Student: The target is a bacterial HIT domain-containing protein: MESPFINKEKIIENEFAFAIYDGFPVSKGHTLIIPKRIVPEIFDLKDDEYQACFDLVRKVKNYLKEKYNVDAFNVGVNCGEDAGQTVFHAHIHVIPRYKGDVAKPRGGVRNIIPGKGDY

The starting design is a 66-residue minibinder: QSVSDLMIRFSDDPEYRRVQAAYFARIGRIFREAPNKGRPDEETQRRIKAANADLRAFLREKARRQ

Co-folded model of the target and the binder:
């Protein structure tokens, strides 16, 4: 079974998941962590697949920290079209954040709804 | 049923597996042809939306036939 993620060069992988760079990166080092089994959303993962994906989140964070000298990250998932999911193969975003990349970083993931990012 | 539920429901169906393969090939082509790697332009976004709409229409029609 093919998906646009499966044939890409992998940064790292484990038994049930792999990591690749995002094809439309929003920051240097923007990475996707993807289960090897094609399921549309992270909510369709088995317990060991959740574990495998989040083991890679930590390893990818450490790899990117060393490679790009970066200390901050946003980690997130778009689940469903109304949340902006565009490819129906589950994937977790790891987005390195750099000093000054936005004027007001406070709020973090709250900023996905414009104007709702304070606190 | 959501698109995700229908994809799971039909995951072993041969007709759907062919449609899924075509869908992912189409998405992959759109990504390869995209001119801007950091921000998809309006054309790229439109192509993705069309691919997703076609998949959704197929899944809903297949579900209705059953």
């Amino acid at each position: 079974m093919e998906s646009p993620f499966i044939n890409k060069e992998k940064i790292i992988e484990n038994e049930f998941a792999f990591a690749i760079y995002d094809g439309f990166p929003v920051s240097k080092g923007h990475t996707l962590i993807i289960p090897k089994r094609i399921v549309p959303e992270i909510f369709d993962l088995k317990d060991d697949e959740y574990q495998a994906c989040f083991d890679l989140v930590r390893k990818v964070k450490n790899y990117l920290k060393e490679k790009y000298n970066v200390d901050a990250f946003n980690v997130g998932v778009n689940c469903g079209e109304d949340a902006g999911q565009t490819v129906f193969h589950a994937h977790i975003h790891v987005i390195p954040r750099y000093k000054g990349d936005v004027a007001k970083p406070r709020g973090g993931v709250r900023n996905i709804i414009p104007g709702k990012g304070d606190y | 049923q959501s698109v995700s539920d229908l994809m799971i429901r039909f995951s072993d169906d041969p007709e759907y597996r062919r449609v899924q393969a075509a869908y992912f090939a189409r998405i992959g082509r759109i990504f390869r042809e995209a001119p801007n790697k950091g921000r998809p332009d309006e054309e790229t976004q439109r192509r993705i939306k069309a691919a997703n709409a076609d998949l959704r229409a197929f899944l809903r029609e297949k579900a209705r036939r059953q």

Where do they meet?

Tutor: Mostly on target loops. The binder's three helices cover a hydrophobic patch made of the target's Pro4, Phe24, Ile38, Pro40, Val87 and Phe88, bordered by its Glu41, Asp44, Glu81 and Thr86. Both chains have a Phe24 and a Pro40, so watch whose is whose. All structures and binding effects here are computed, not measured.

Student: The first variant combines Arg17Val, Tyr23Val, Lys37Phe and Asn52Gln. Binder Arg17 touches target Met1, Tyr23 and Asn52 rest against target Phe88, and Lys37 grazes the loop around target Phe24. Asn52 also hydrogen-bonds to the target's Thr86 backbone. Would these mutations hurt binding?

Tutor: Yes, they're predicted to hurt, so the starting design stays as our reference. No reliable bound arrangement emerges. Disturbing the contacts around target Phe88 may contribute, but the four effects can't be separated.

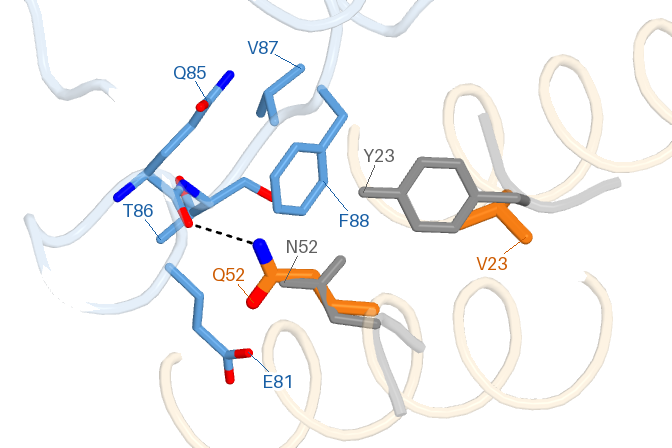
Asn52Gln and Tyr23Val near target Thr86 and Phe88, with old side chains gray, new ones orange and target residues blue. Only one of the repeated predictions is pictured each time, with dashes for its possible hydrogen bonds; some don't hold up in repeat predictions, and the text doesn't count them.

Student: I'm thinking about Ile8Trp, where the isoleucine in the first helix lies against target Pro40 and Asp44. Worth it?

Tutor: Probably not; binding is predicted to fall. The binder's placement becomes uncertain. A bulky, rigid indole may fit poorly at this acidic edge.

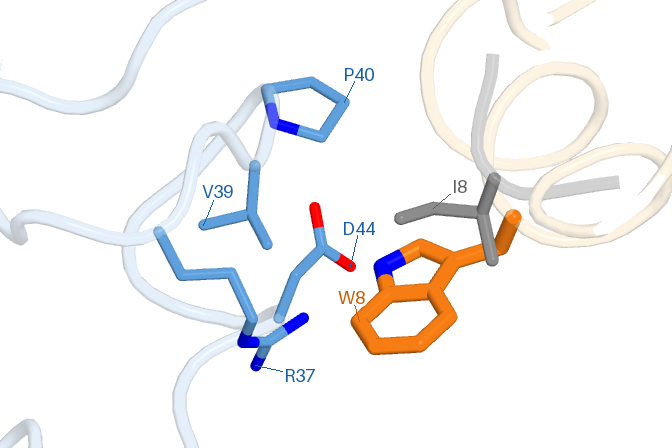
Ile8Trp beside target Pro40 and Asp44.

Student: Does Ile8Arg, replacing that same isoleucine, cost us anything?

Tutor: No, it gains predicted binding and becomes the reference. Arg8 lies along target Asp44 and forms a salt bridge with it. The charge pairing apparently outweighs two lost contacts: position 8 with target Pro40, and binder Leu55 with target Phe88.

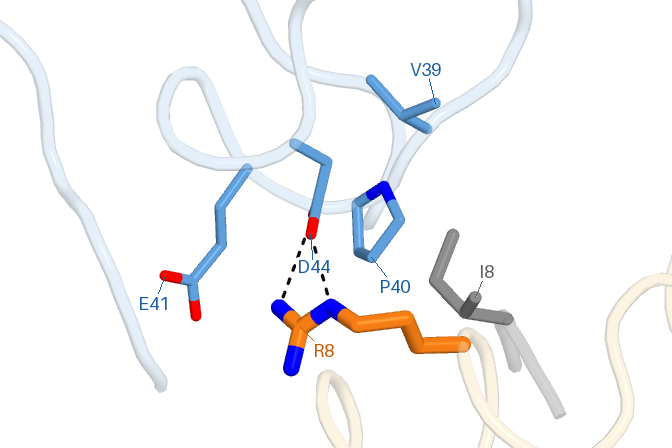
Ile8Arg beside target Pro40, Glu41 and Asp44.

Student: Take Phe31Leu, Lys37Leu, Arg39Pro and Arg56Ala together. Binder Phe31 covers target Pro4, Phe24 and Val87, Lys37 and Arg39 skim target Phe24, and Arg56 pairs with target Glu81. Stronger or weaker?

Tutor: Weaker in the prediction, with no dependable structure of the complex. Losing an aromatic ring or a salt bridge could explain it, as could constraining the loop with proline.

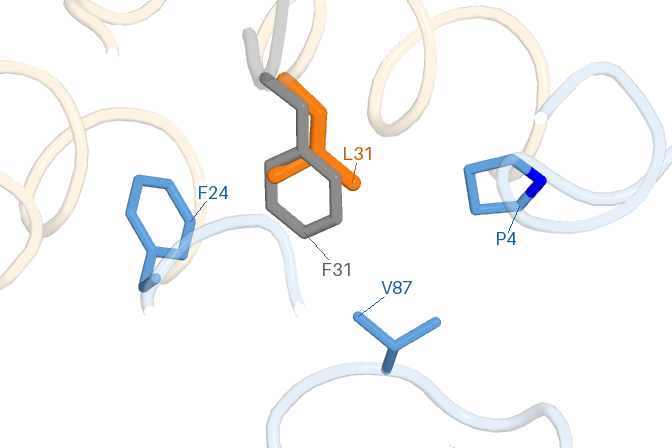
Phe31Leu near target Pro4, Phe24 and Val87.

Student: Now Arg8His, Tyr23Trp, Gly38Asn and Arg56Ala. The arginines pair with target Asp44 and Glu81, Tyr23 meets target Phe88, and Gly38 brushes target Phe24 and Pro25. How does this rank against the reference?

Tutor: The reference is expected to bind far more strongly. The variant can't be placed with confidence. Removing both salt-bridging arginines is a plausible cause, though no mutation is isolated.

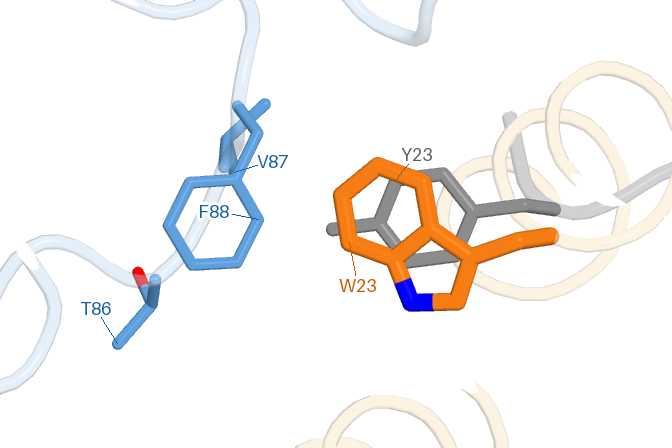
Tyr23Trp near target Thr86, Val87 and Phe88.

Student: Would Lys37Glu hurt how the binder sticks? That loop lysine only grazes target Gly23, Phe24 and Pro25.

Tutor: No real effect is predicted, and the reference keeps lysine. Glu37 makes no lasting target contact, which suggests this position is too peripheral for its charge to matter.

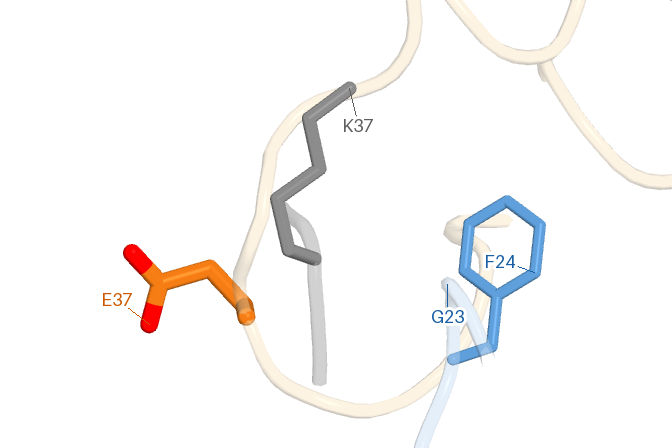
Lys37Glu near target Gly23 and Phe24.

Student: Is Ala21Glu worth making? The alanine, in the second helix, has no consistent target contact.

Tutor: Not for binding; no change is expected. Glutamate finds no partner either, so alanine stays.

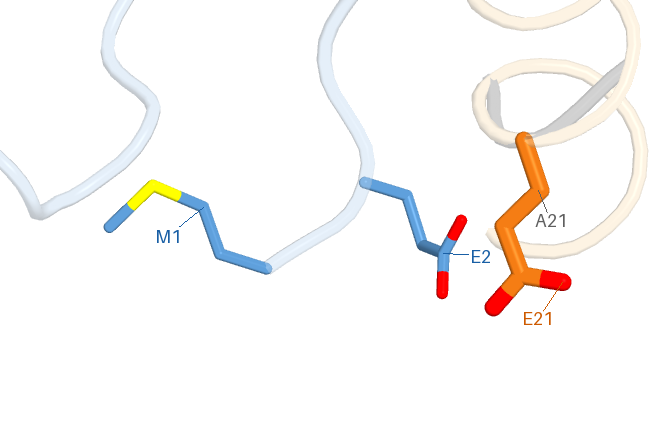
Ala21Glu near target Met1 and Glu2.

Student: Does Gln20Tyr cost anything? In the reference, this second-helix glutamine lightly touches target Met1 and Ile38.

Tutor: Yes, predicted binding drops, and the binder has no well-defined position. Such faint original contacts don't explain the loss, though there may be too little room for a ring.

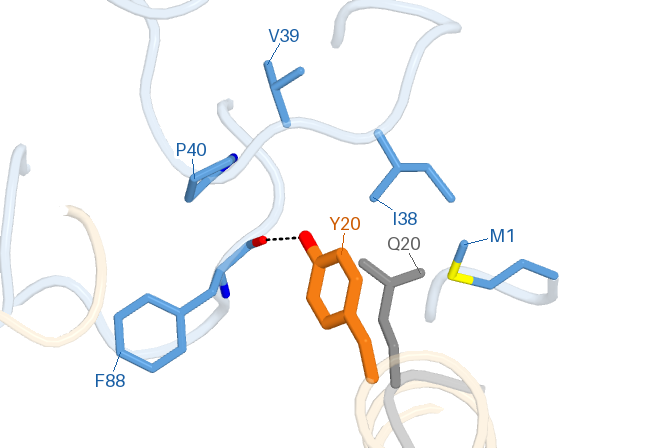
Gln20Tyr near target Met1, Ile38 and Phe88.

Student: Binder Met7, in the first helix, sits against target Pro40 and Phe88. With Met7Ile, would you call the binder stronger or weaker?

Tutor: Stronger, as modelled, so Ile7 joins Arg8 in the reference. It touches the same target residues. Being less flexible than methionine, isoleucine may fill that space while giving up less freedom on binding.

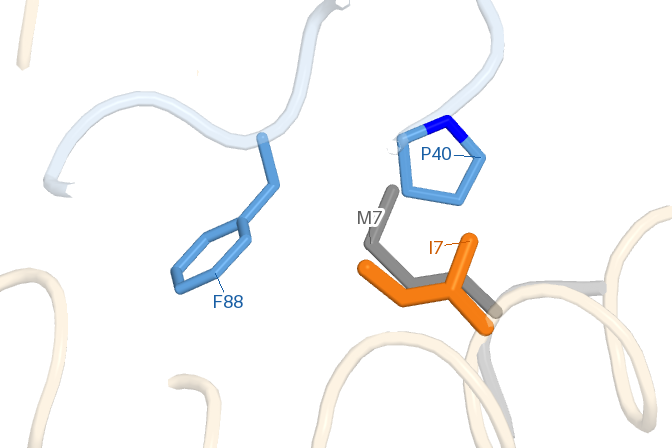
Met7Ile beside target Pro40 and Phe88.

Student: Rank Phe31Met against the reference. The ring reaches from the second helix to target Pro4, Phe24 and Val87.

Tutor: They look equivalent in the prediction, so Phe31 stays. Met31 keeps only the contact with target Phe24. The contacts don't explain why that suffices, but a ring seems not to be essential here.

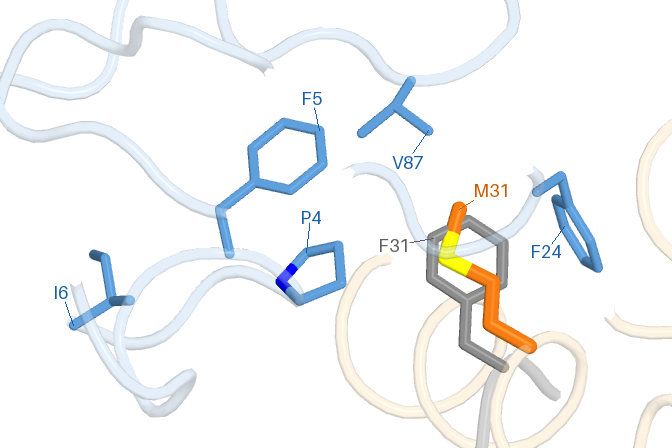
Phe31Met near target Pro4, Phe24 and Val87.

Student: Would Phe24Val hurt? The binder's own Phe24, also in the second helix, nestles among target Pro4, Ile38, Phe88 and His89.

Tutor: Yes, it's predicted to hurt. Val24 touches target Glu2, Ser3 and Pro4, and binder Gln20 gains a hydrogen bond to the target's Glu2 backbone. But valine no longer reaches target Ile38, Phe88 or His89, which probably costs more.

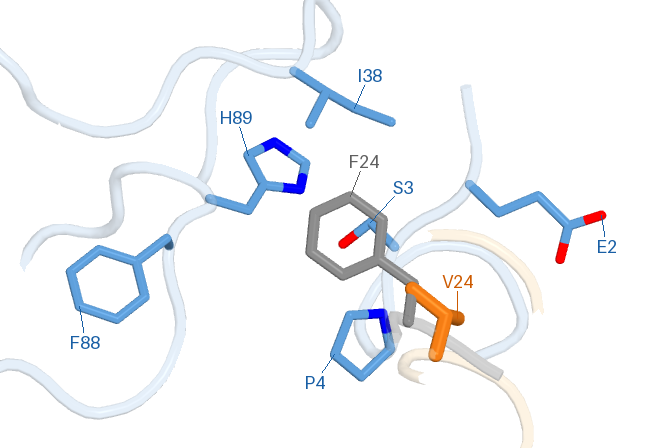
Binder Phe24Val among target Pro4, Ile38, Phe88 and His89.

Student: What about Ile7Asn, replacing the isoleucine against target Pro40 and Phe88? Worth it?

Tutor: Probably not; binding is predicted to fall sharply, with no trustworthy bound structure. Methionine and isoleucine both offer a nonpolar surface, whereas asparagine's amide would likely shed water without gaining hydrogen bonds in return.

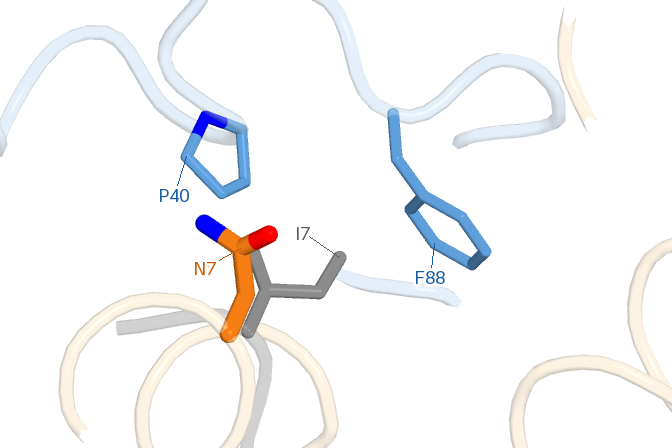
Ile7Asn beside target Pro40 and Phe88.

Student: Does Ile27Leu cost us binding? This second-helix isoleucine contacts target Pro4.

Tutor: No, a gain is computed, and Leu27 enters the reference. It contacts target Val87 instead, while binder Ile48 picks up target Thr86. Leucine branches farther from the backbone, which may improve the fit, and it generally suits helices better.

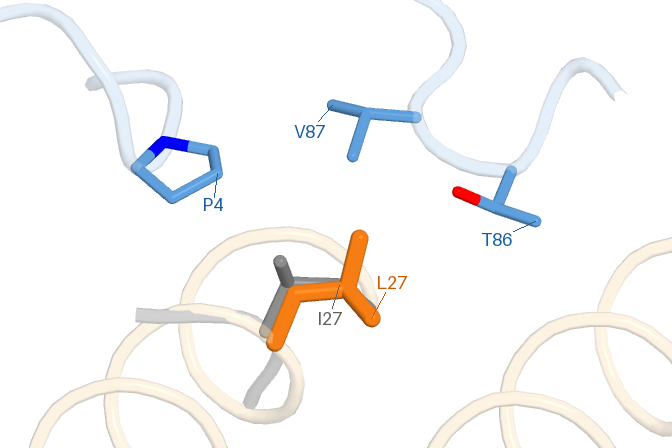
Ile27Leu near target Pro4, Thr86 and Val87.

Student: Consider Ser4Asn, Ile7Pro, Arg8Ile and Pro40Leu. Binder Ser4 hydrogen-bonds to target Glu41, Ile7 meets target Pro40 and Phe88, Arg8 now pairs with target Glu41 and Asp44, and binder Pro40 touches target Phe24. Stronger or weaker?

Tutor: Much weaker, by prediction, and how it would sit is unclear. Proline may distort the first helix, and isoleucine can't form salt bridges, but the loss can't be assigned to one mutation.

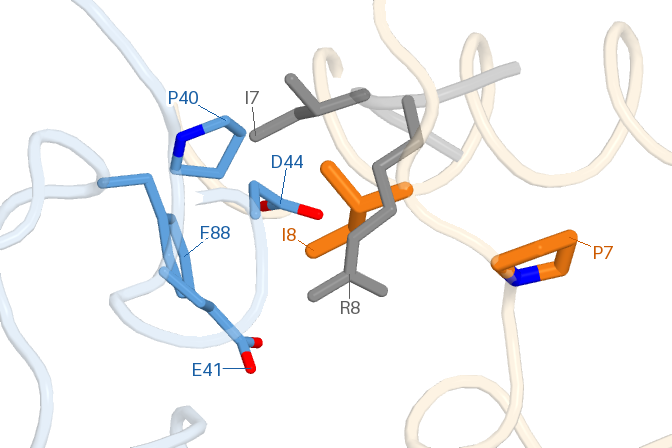
Arg8Ile and Ile7Pro near target Pro40, Glu41, Asp44 and Phe88.

Student: Binder Ile48, in the third helix, leans on target Thr86. Which binds more strongly, Ile48Glu or the reference?

Tutor: Neither; they're predicted to be equivalent, so Ile48 stays. Glu48 keeps that contact and adds a hydrogen bond to Thr86, while binder Ala21 loses a contact it had acquired with target Met1. The new bond may only repay the cost of partly burying a charge.

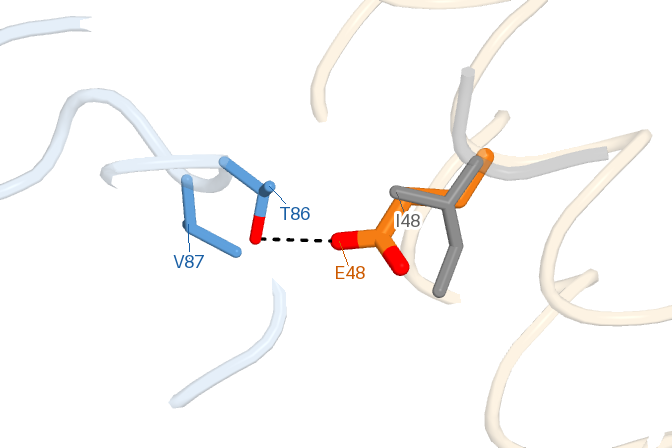
Ile48Glu beside target Thr86 and Val87.

Student: Would Arg39Ala hurt? That loop arginine has no persistent target contact now.

Tutor: No, the prediction shows no real effect, and the reference is unchanged. Ala39 just brushes target Phe24, so neither side chain seems to contribute much.

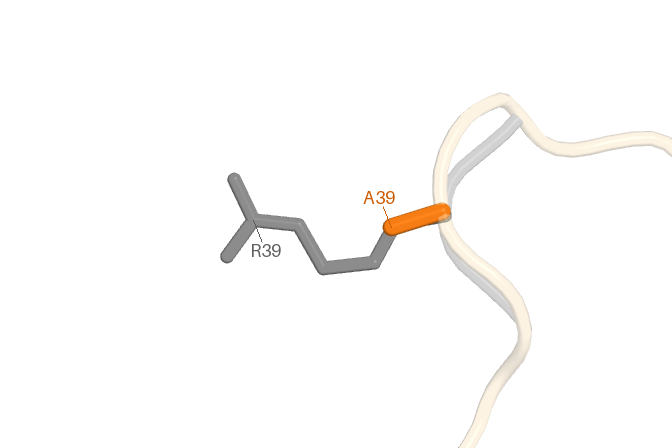
Arg39Ala, with no target residue close enough to draw.

Student: Are Ser2Thr, Ser11Lys, Arg32Ala and Arg39Ala worth making together? Binder Arg32 is in the second helix, the others are in loops, and none steadily touches the target.

Tutor: Probably, yes. A gain in binding is predicted, and all four enter the reference. The new residues make no stable target contacts either, so contacts don't explain it. Arg39Ala alone looks neutral, which points to the other mutations or the combination.

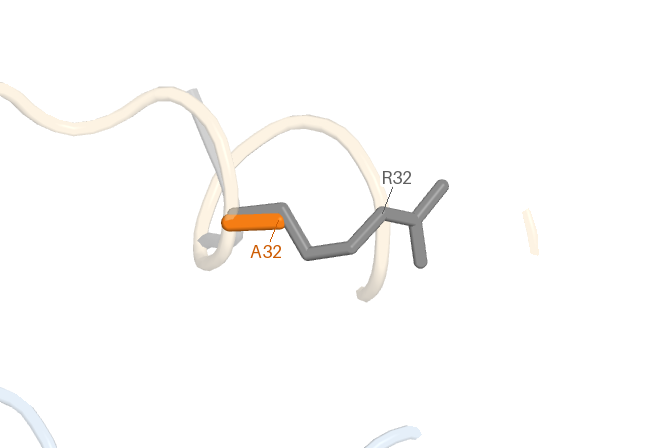
Arg32Ala, with no target residue close enough to draw.

Student: Does Arg8Leu cost anything? The arginine forms salt bridges with target Glu41 and Asp44.

Tutor: Yes, binding is expected to weaken, so Arg8 stays. Leu8 lies against target Pro40 and Asp44, as the original isoleucine does, but both salt bridges are gone. That supports charge pairing as arginine's advantage.

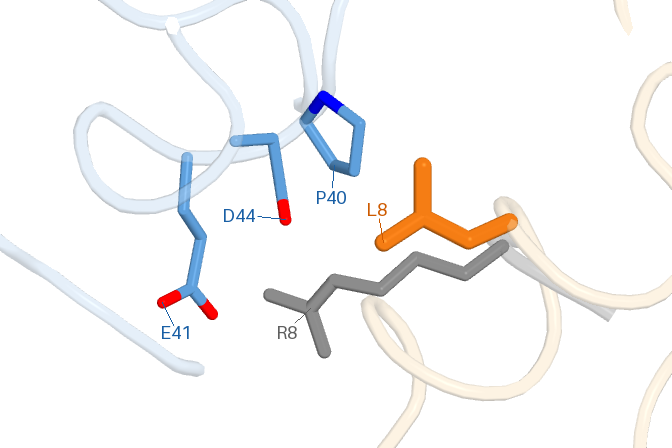
Arg8Leu beside target Pro40, Glu41 and Asp44.

Student: Which design comes out best overall?

Tutor: The one carrying Ser2Thr, Met7Ile, Ile8Arg, Ser11Lys, Ile27Leu, Arg32Ala and Arg39Ala: QTVSDLIRRFKDDPEYRRVQAAYFARLGRIFAEAPNKGAPDEETQRRIKAANADLRAFLREKARRQ

It is predicted to bind far better than the starting design, with a confidently modelled interface.

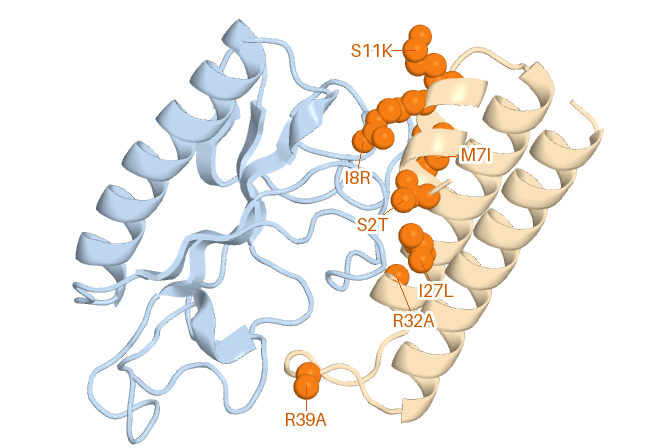
The final complex, with the target pale blue, the binder pale orange and side chains that differ from the start as orange spheres.

Student: So what does this target want from a binder?

Tutor: The predictions favor a closely fitted hydrophobic center. On the binder, that means isoleucine at 7 against target Pro40 and Phe88, a large ring at 24 reaching target Ile38 and Phe88, and leucine at 27, which in the final design touches target Pro4 and Val87. Position 31 accepts phenylalanine or methionine against target Phe24.

Around that center, they favor positive charge facing the target's acids, most clearly binder Arg8 with target Glu41 and Asp44. The final model also pairs binder Arg56 with target Glu81, and has hydrogen bonds from binder Ser4 to target Glu41 and from binder Tyr23 and Asn52 to the target's Thr86 backbone, though no variant isolates their value.

They disfavor asparagine at binder position 7, hydrophobic residues at 8, tyrosine at 20 and shrinking 24 to valine. Positions 21, 37, 39 and 48 tolerate the single mutations described, with no predicted gain.